Client: I have a nanobody design against a bacterial DUF5615 domain-containing protein. How does it sit?

Target: MRLLIDAQLSGRRIARPLLLDGHDVLALSDRPDLDGLADPGVLALAVAEDRILVTRNSRDFSPLLREWAEAGRAHAGCVLIWTFRGSDYGPIIEGLRRLLAERPEQSAWRDLTIAL

Starting nanobody: QLQLVESGGGLVQPGGSLRLSCEASGFLVSTALVGWYRQAPGKQRELVAYILAYGDTGYADSVKGRFTISRDNAKNTVYLQMNSLRPEDTAIYYCAKFGLGRYRSSDIYWGKGTPVTVSS

Structure prediction before any mutation:
């Protein structure tokens, strides 16, 4: 599965286990050349690269995703993490593994937003 | 076959204006995330401005209110209007295209750059 991990999530602690699972993971924490992208730019990057966006910033992304849906703008899927702190690496990894195993086809994530 | 050709750079005095152009080929600017980066001597490239496929724009804090990104879909060209230029804006300015989707690459495609010098 193709994923984009938001900069507030650890690339080392979250993205690497998913890479070892065989997923194609872009971790923004590992890409300082992308630091200038605001949340709409991050969402647009995820769409441009056909990646499920994974973020803890549900406060900012929830209204943005609603705005996109109302405007008919498609996205490649989103996981909003709100019950775990960013340091809760184990529960986040296990939650992501479960969600990805339940929907193993990339296209099944189109316009889908799931809370974790 | 992707190509980005920047033009419009040059020497300008502080407070002056320049308009940079980036003519694209091999893709449509209307369907892409396109931006302008700059690199001052001895510094890393930094994202200055970007425009989304849907037309939304974003800017670095250092240029907000002075720079405007825009595009002309009929000419397949992205512009950077730079006003109230300062010596710290001196850099090589690069047009950039994000992502390929089809090849599942996260590479940024760069133009050759156009130099801008702001000096008395």
């Amino acid at each position: 599965m193709r994923l984009l991990i938001d900069a507030q999530l650890s690339g080392r602690r979250i993205a690497r286990p998913l890479l070892l699972d065989g997923h194609d993971v872009l971790a923004l924490s590992d890409r300082p050349d992308l630091d200038g992208l605001a949340d709409p730019g991050v969402l647009a990057l995820a769409v441009a690269e056909d990646r499920i966006l994974v973020t803890r910033n549900s406060r900012d992304f929830s209204p943005l995703l609603r705005e996109w849906a109302e405007a008919g703008r498609a996205h490649a899927g989103c996981v909003l993490i709100w019950t775990f702190r960013g340091s809760d690496y184990g529960p986040i990894i296990e939650g992501l593994r479960r969600l990805l195993a339940e929907r193993p086809e990339q296209s099944a994530w189109r316009d889908l937003t799931i809370a974790l | 076959q992707l190509q980005l050709v920047e033009s419009g750079g040059g020497l300008v005095q502080p407070g002056g204006s320049l308009r940079l152009s980036c003519e694209a080929s091999g893709f449509l600017v209307s369907t892409a995330l396109v931006g302008w980066y700059r690199q001052a001597p001895g510094k890393q490239r930094e994202l200055v401005a970007y425009i989304l496929a849907y037309g939304d724009t974003g800017y670095a804090d250092s240029v907000k209110g002075r720079f405007t990104i825009s595009r002309d879909n009929a000419k397949n060209t992205v512009y950077l209007q730079m006003n109230s230029l300062r010596p710290e804006d001196t850099a090589i300015y690069y047009c950039a295209k994000f992502g390929l989707g089809r090849y599942r690459s996260s590479d940024i495609y760069w133009g050759k750059g156009t130099p801008v010098t702001v000096s008395s």

Consultant: All structures here are computed, and each verdict on binding is a prediction from a modelled interface, not a measurement. Numbering runs sequentially along each chain, without an antibody scheme.

In the binder's CDR2, Tyr50 lies against target Leu37 and Gly41 and hydrogen-bonds to the Ala38 backbone. Leu52 covers target Pro40 and Ala44, Tyr54 rests on target Trp68 and Arg73, and Asp56 forms a salt bridge with that arginine. CDR1's Leu33 meets target Leu45. From the framework, Tyr37 hydrogen-bonds to the backbone of target Asp33, and Leu47 contacts target Gly36 and Leu37. In CDR3, Phe98 meets target Leu34, Ser106 touches target Leu26, and Arg104 sits near the like charge of target Arg2.

Client: What does p.Ser106Gly do to the binder?

Consultant: The modelled interface improves greatly, and this mutant becomes the template, the design that further changes build on. Serine's contact with target Leu26 gives way to hydrogen bonds from the glycine backbone to target Arg31 and Glu49, while binder Ser105 gains bonds to target Asp24 and Arg51. Removing the side chain probably lets the loop settle closer.

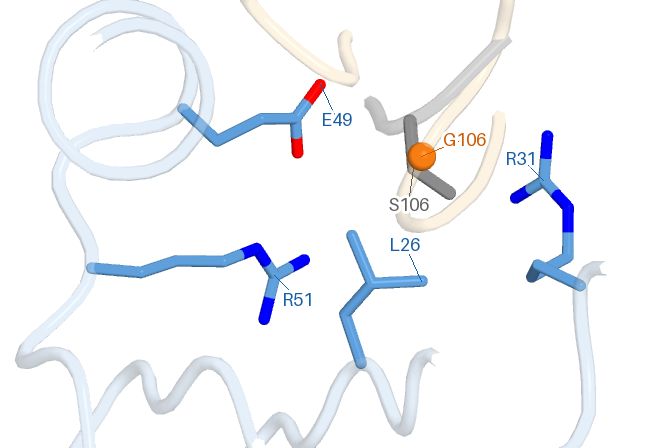
The p.Ser106Gly site, with the old side chain in gray, the new residue in orange, and target Leu26, Arg31, Glu49 and Arg51 in blue. Only one of the repeated predictions is pictured each time, with dashes for its possible hydrogen bonds; only those that persist from model to model count as bonds in the text.

Client: And p.Tyr54Asp, in CDR2?

Consultant: It scores far below the template. Aspartate forms a salt bridge with target Arg73 but gives up tyrosine's contact with Trp68 and its bond to the Ala74 backbone. Binder Asp56 loses its own bridge to Arg73, so the new charge seems merely to displace an existing pairing.

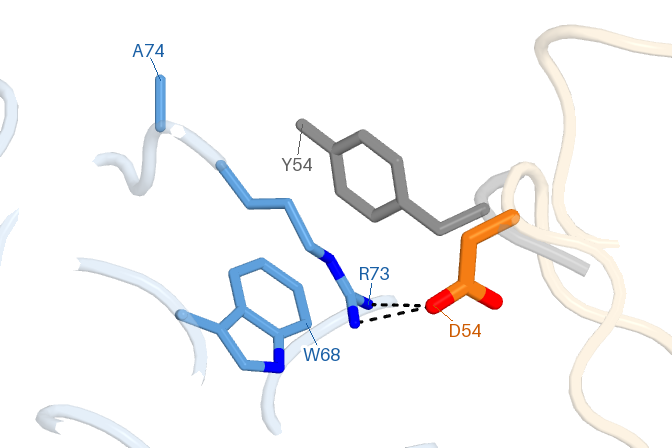
The p.Tyr54Asp change beside target Trp68, Arg73 and Ala74.

Client: How does p.Gly99Ile fare in CDR3?

Consultant: The predicted effect is strongly negative. Glycine only grazes Ala48 and Glu49 on a target helix, and the mutant cannot be placed reliably. A bulky, branched side chain may not fit there.

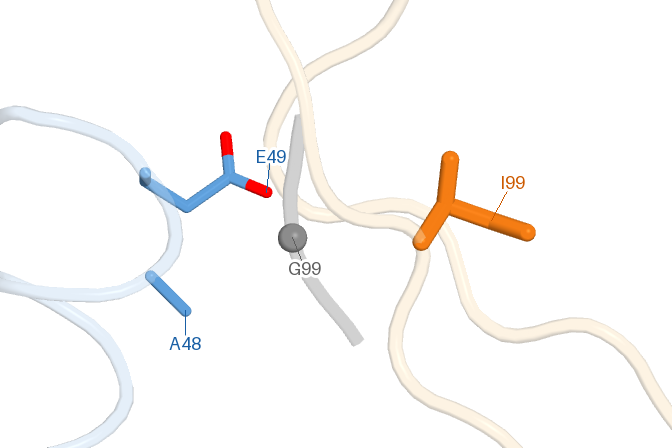
The p.Gly99Ile change with target Ala48 and Glu49.

Client: What about its neighbour, with p.Leu100Ser?

Consultant: That is predicted to be beneficial, and it joins the template. Both residues merely brush target Glu49, so the effect looks indirect. Binder Arg104 gains a backbone hydrogen bond to target Arg2 and packing against Glu49 and Asp50, while binder Ser105 loses its bonds to target Asp24 and Arg51.

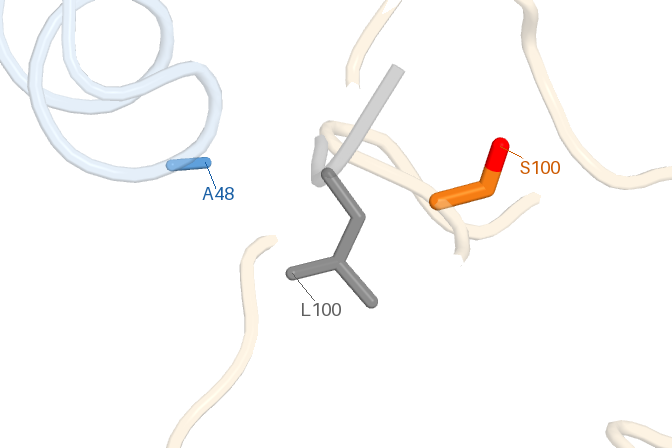
The p.Leu100Ser change near target Ala48.

Client: How does p.Tyr54Asp do on this template?

Consultant: The modelled interface deteriorates sharply. Again the contact with target Trp68 disappears, and Asp54 pairs with target Arg73 at the expense of binder Asp56.

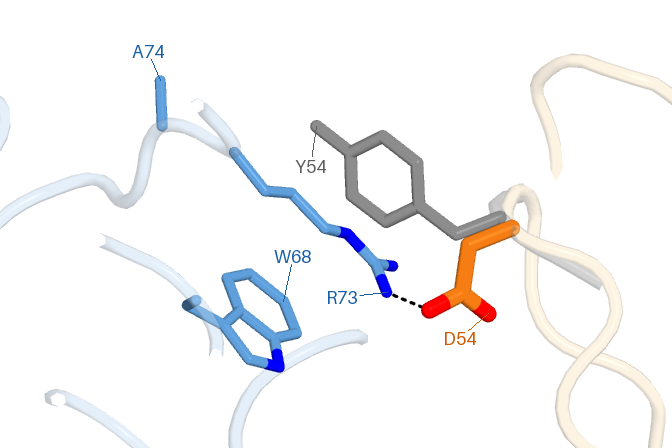
Target Trp68, Arg73 and Ala74 around p.Tyr54Asp.

Client: Suppose p.Leu52Arg and p.Ser105Tyr come together?

Consultant: The pair is expected to reduce affinity greatly. In the template, Leu52 covers the nonpolar target residues Pro40 and Ala44, and Ser105 lightly touches target Glu49 and Arg51. The mutant has no dependable binding geometry. Either a charge on that patch or a large ring in CDR3 could be responsible.

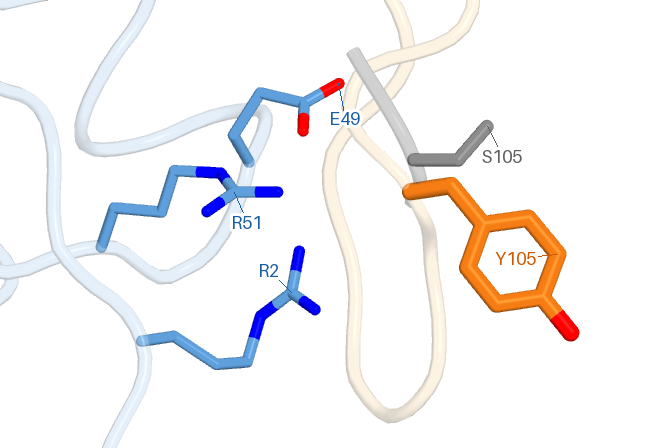
The p.Ser105Tyr change, with the mutant overlaid on the template's pose, near target Arg2, Glu49 and Arg51.

Client: And p.Ser105Asp alone?

Consultant: It is predicted to be strongly deleterious. Aspartate gains a salt bridge with target Arg2 but also approaches the negative Asp24. Binder Arg104 loses its bond to target Arg2 and its contact with Glu49. Repulsion and a disturbed neighbour plausibly outweigh the new pairing.

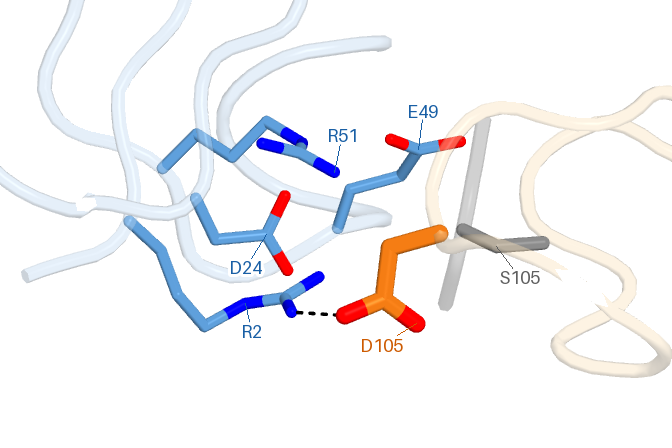
The p.Ser105Asp change among target Arg2, Asp24, Glu49 and Arg51.

Client: What happens with p.Ile108Arg, further along CDR3?

Consultant: This mutant scores far below the template. Isoleucine makes only glancing contact with target Arg31, Asp33 and Leu34, and with arginine the placement becomes uncertain. A long, positive side chain may be unwelcome beside Arg31.

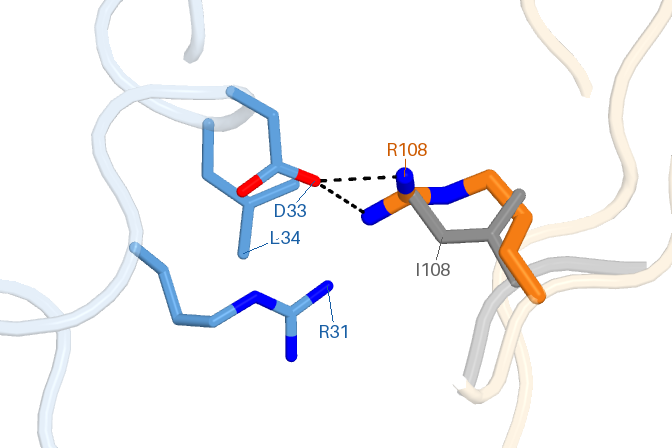
The p.Ile108Arg change with target Arg31, Asp33 and Leu34.

Client: What does p.Tyr54Leu give?

Consultant: A large negative predicted effect. Leucine still leans on target Arg73 but no longer on Trp68. Hydrophobicity alone appears insufficient, and the broad aromatic ring is probably what spans both.

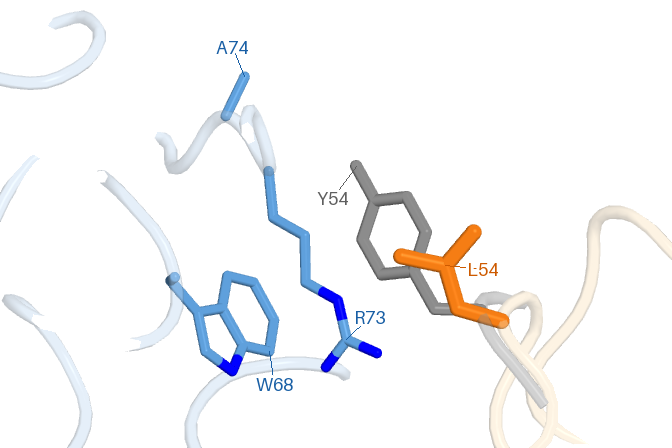
The p.Tyr54Leu change facing target Trp68, Arg73 and Ala74.

Client: How about p.Arg104Thr?

Consultant: The modelled interface deteriorates. Arginine bonds through its backbone to target Arg2 and Arg51, lies along Glu49 and Asp50, and forms a salt bridge with Asp50. Threonine keeps no stable contact, suggesting that a short, neutral side chain cannot hold the loop at this acidic patch.

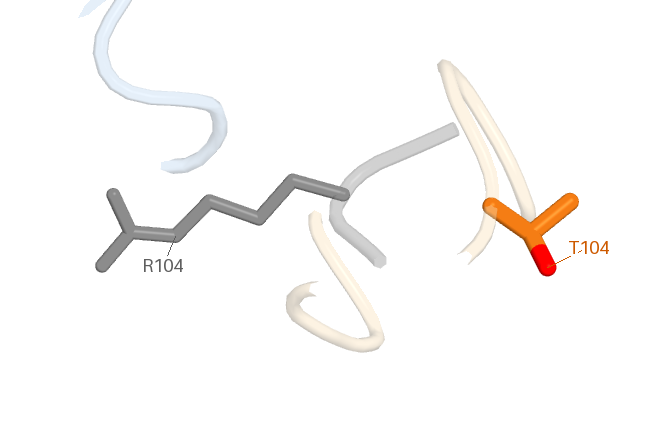
The p.Arg104Thr change, with the old binder overlaid on the new pose and no target residue close enough to draw.

Client: And p.Ile108Val?

Consultant: It is expected to reduce affinity. Valine skims target Arg31, Asp33 and Leu34 just as isoleucine does, so the contacts do not explain the loss.

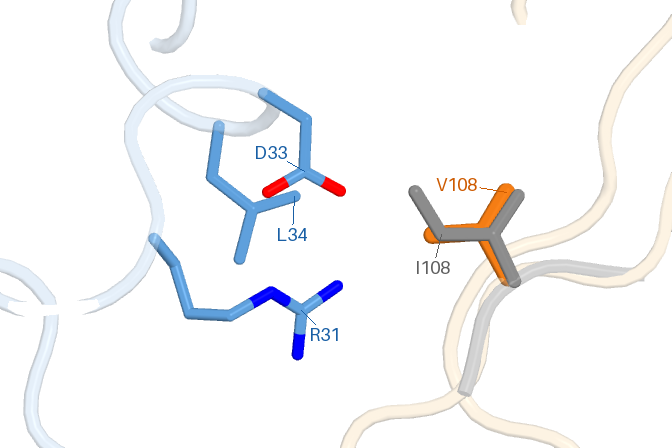
Target Arg31, Asp33 and Leu34 beside p.Ile108Val.

Client: What comes of p.Tyr50Val in CDR2?

Consultant: The predicted effect is strongly negative. Tyrosine's packing against target Leu37 and Gly41 and its bond to the Ala38 backbone shrink to a faint touch on Leu37. Valine has no hydroxyl and is presumably too short to reach across this loop.

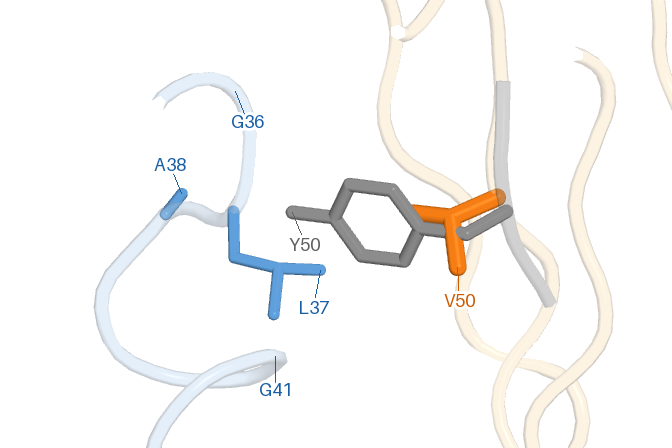
The p.Tyr50Val change with target Gly36, Leu37, Ala38 and Gly41.

Client: What about p.Gly99Ala with p.Ser100Gly?

Consultant: This mutant scores above the template and replaces it. Ala99 nestles against target Ala48 and Glu49, which glycine hardly reached, and binder Phe98 gains contact with target Leu37. Gly100 gives up serine's light touch on target Glu49. A methyl group may fill a space too small for isoleucine, but glycine could also help the loop bend, so neither change can take the credit alone.

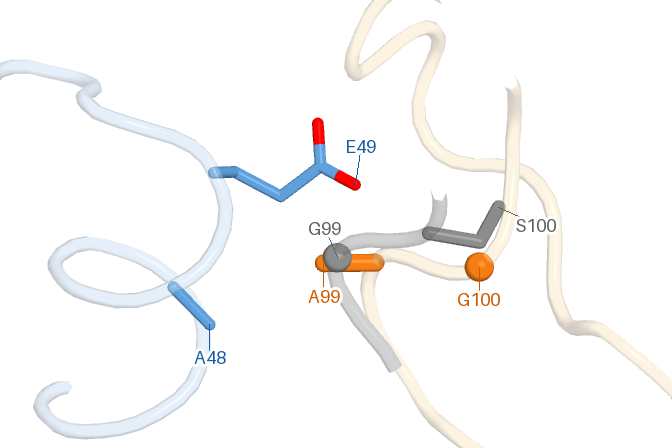
The p.Gly99Ala and p.Ser100Gly changes near target Ala48 and Glu49.

Client: How does p.Gly106Ile compare with that?

Consultant: It is predicted to be highly deleterious. Glycine's backbone bonds to target Arg31 and Glu49, whereas the mutant yields no trustworthy pose. Together with the serine result, this suggests that the close approach leaves little room for a side chain.

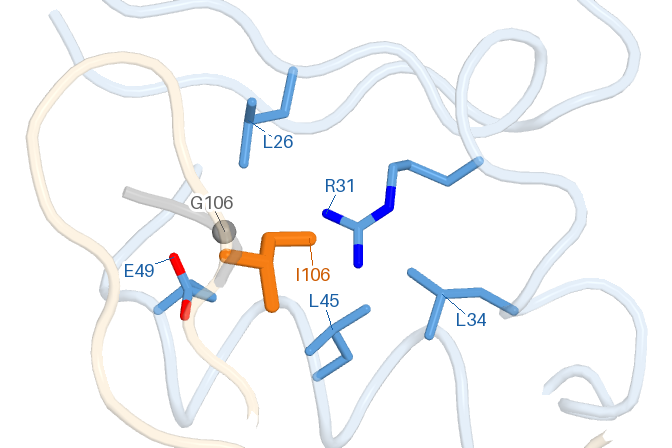
The p.Gly106Ile change among target Leu26, Arg31, Leu34, Leu45 and Glu49.

Client: And p.Arg104Lys?

Consultant: That is predicted to be about neutral, and the template keeps arginine. Lysine retains the backbone bonds to target Arg2 and Arg51 and the packing against Glu49, but loses the contact and salt bridge with Asp50. That bridge therefore looks dispensable when a long, positive side chain preserves the rest.

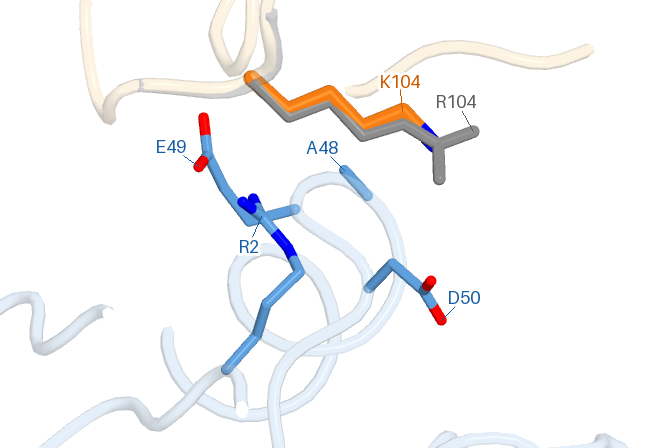
The p.Arg104Lys change with target Arg2, Ala48, Glu49 and Asp50.

Client: What if p.Tyr54Ser is combined with p.Asp56Arg?

Consultant: The modelled interface deteriorates severely. The changes remove both the ring that rests on target Trp68 and Arg73 and the acid that pairs with Arg73. No reliable arrangement emerges, and this mutant cannot separate their effects.

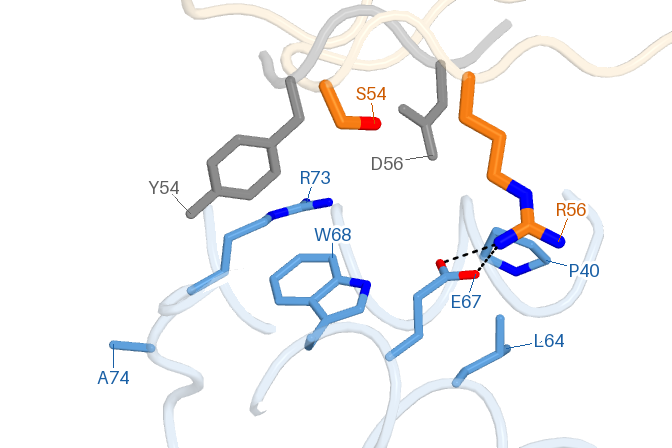
The p.Tyr54Ser and p.Asp56Arg changes near target residues including Glu67, Trp68 and Arg73.

Client: What does p.Tyr54Asp do with Ala99 and Gly100 in place?

Consultant: It scores far below this template too. Aspartate again loses target Trp68 and takes over Arg73 from binder Asp56. The same pattern on three templates suggests a preference for tyrosine that holds regardless of these CDR3 changes.

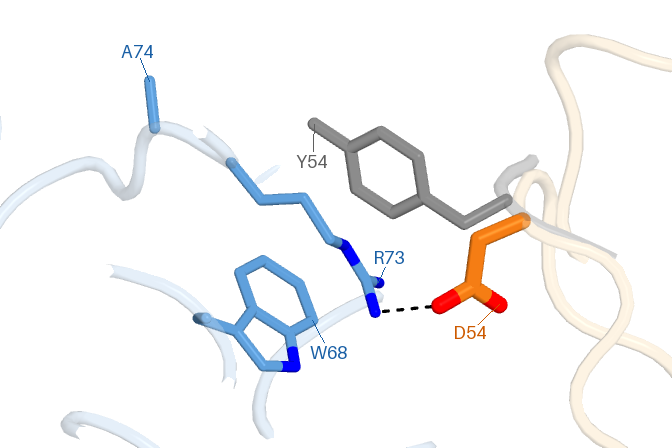
The p.Tyr54Asp site with target Trp68, Arg73 and Ala74.

Client: How about p.Asp56Gly?

Consultant: The predicted effect is negative. The salt bridge to target Arg73 vanishes with nothing in its place, and binder Leu33 loses contact with target Ala44. This bridge does appear to contribute.

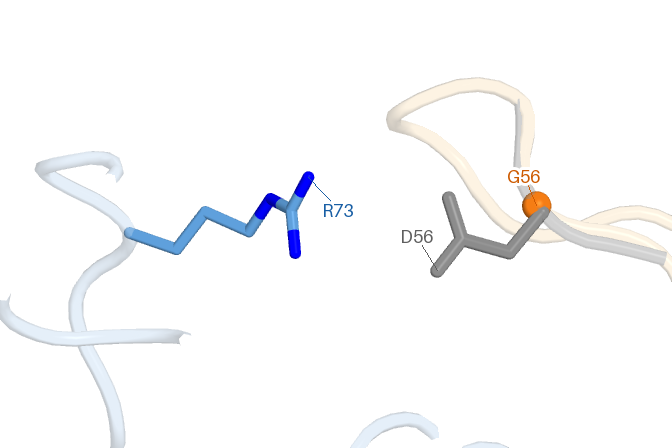
The p.Asp56Gly change beside target Arg73.

Client: And p.Asp56Arg by itself?

Consultant: It is expected to reduce affinity substantially. Arginine trades the bridge to target Arg73 for one to Glu67 and touches Pro40. Binder Leu52 gains target Gly41, but binder Leu33 and Ala99 lose target Ala44 and Ala48, respectively. The new pairing may shift the binder away from a better fit on that helix.

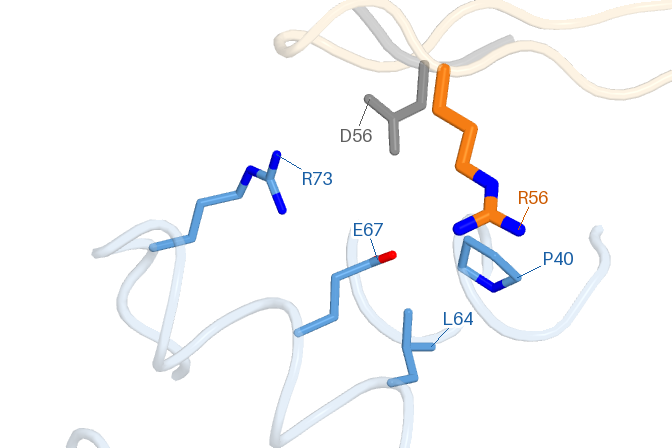
The p.Asp56Arg change with target Pro40, Leu64, Glu67 and Arg73.

Client: Which design ranks highest overall?

Consultant: The template carrying p.Gly99Ala, p.Leu100Gly and p.Ser106Gly relative to the start. It scores far above the starting design, and its interface is predicted with confidence.

Its sequence: QLQLVESGGGLVQPGGSLRLSCEASGFLVSTALVGWYRQAPGKQRELVAYILAYGDTGYADSVKGRFTISRDNAKNTVYLQMNSLRPEDTAIYYCAKFAGGRYRSGDIYWGKGTPVTVSS

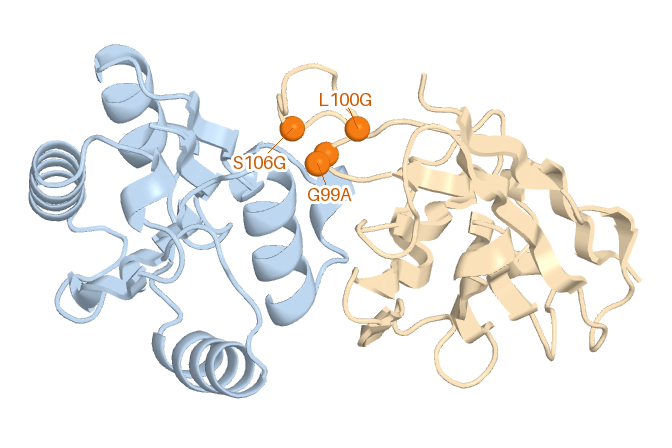
The whole final complex, with the target in pale blue, the binder in pale orange, and side chains that differ from the start as orange spheres.

Client: So what does this target want from a binder?

Consultant: The predictions favor nonpolar cover for target Leu34, Leu37, Pro40, Ala44 and Leu45, supplied here by binder Leu33, Leu47, Leu52 and Phe98, though none of these is varied alone. In CDR2 they favor tyrosine at 50 for packing and a hydrogen bond, tyrosine at 54 to span target Trp68 and Arg73, and aspartate at 56 to pair with Arg73. In CDR3 they favor glycine at 106 for backbone bonding, the small pair Ala99 and Gly100, arginine or lysine at 104, and isoleucine at 108.

They argue against bulk at binder positions 99 and 106, shorter side chains at 50, 54 and 104, arginine at 56 or 108, and aspartate at 105. They also counsel against adding a salt bridge at the cost of existing contacts: Asp54, Asp105 and Arg56 each form one, yet each mutant scores far below its template.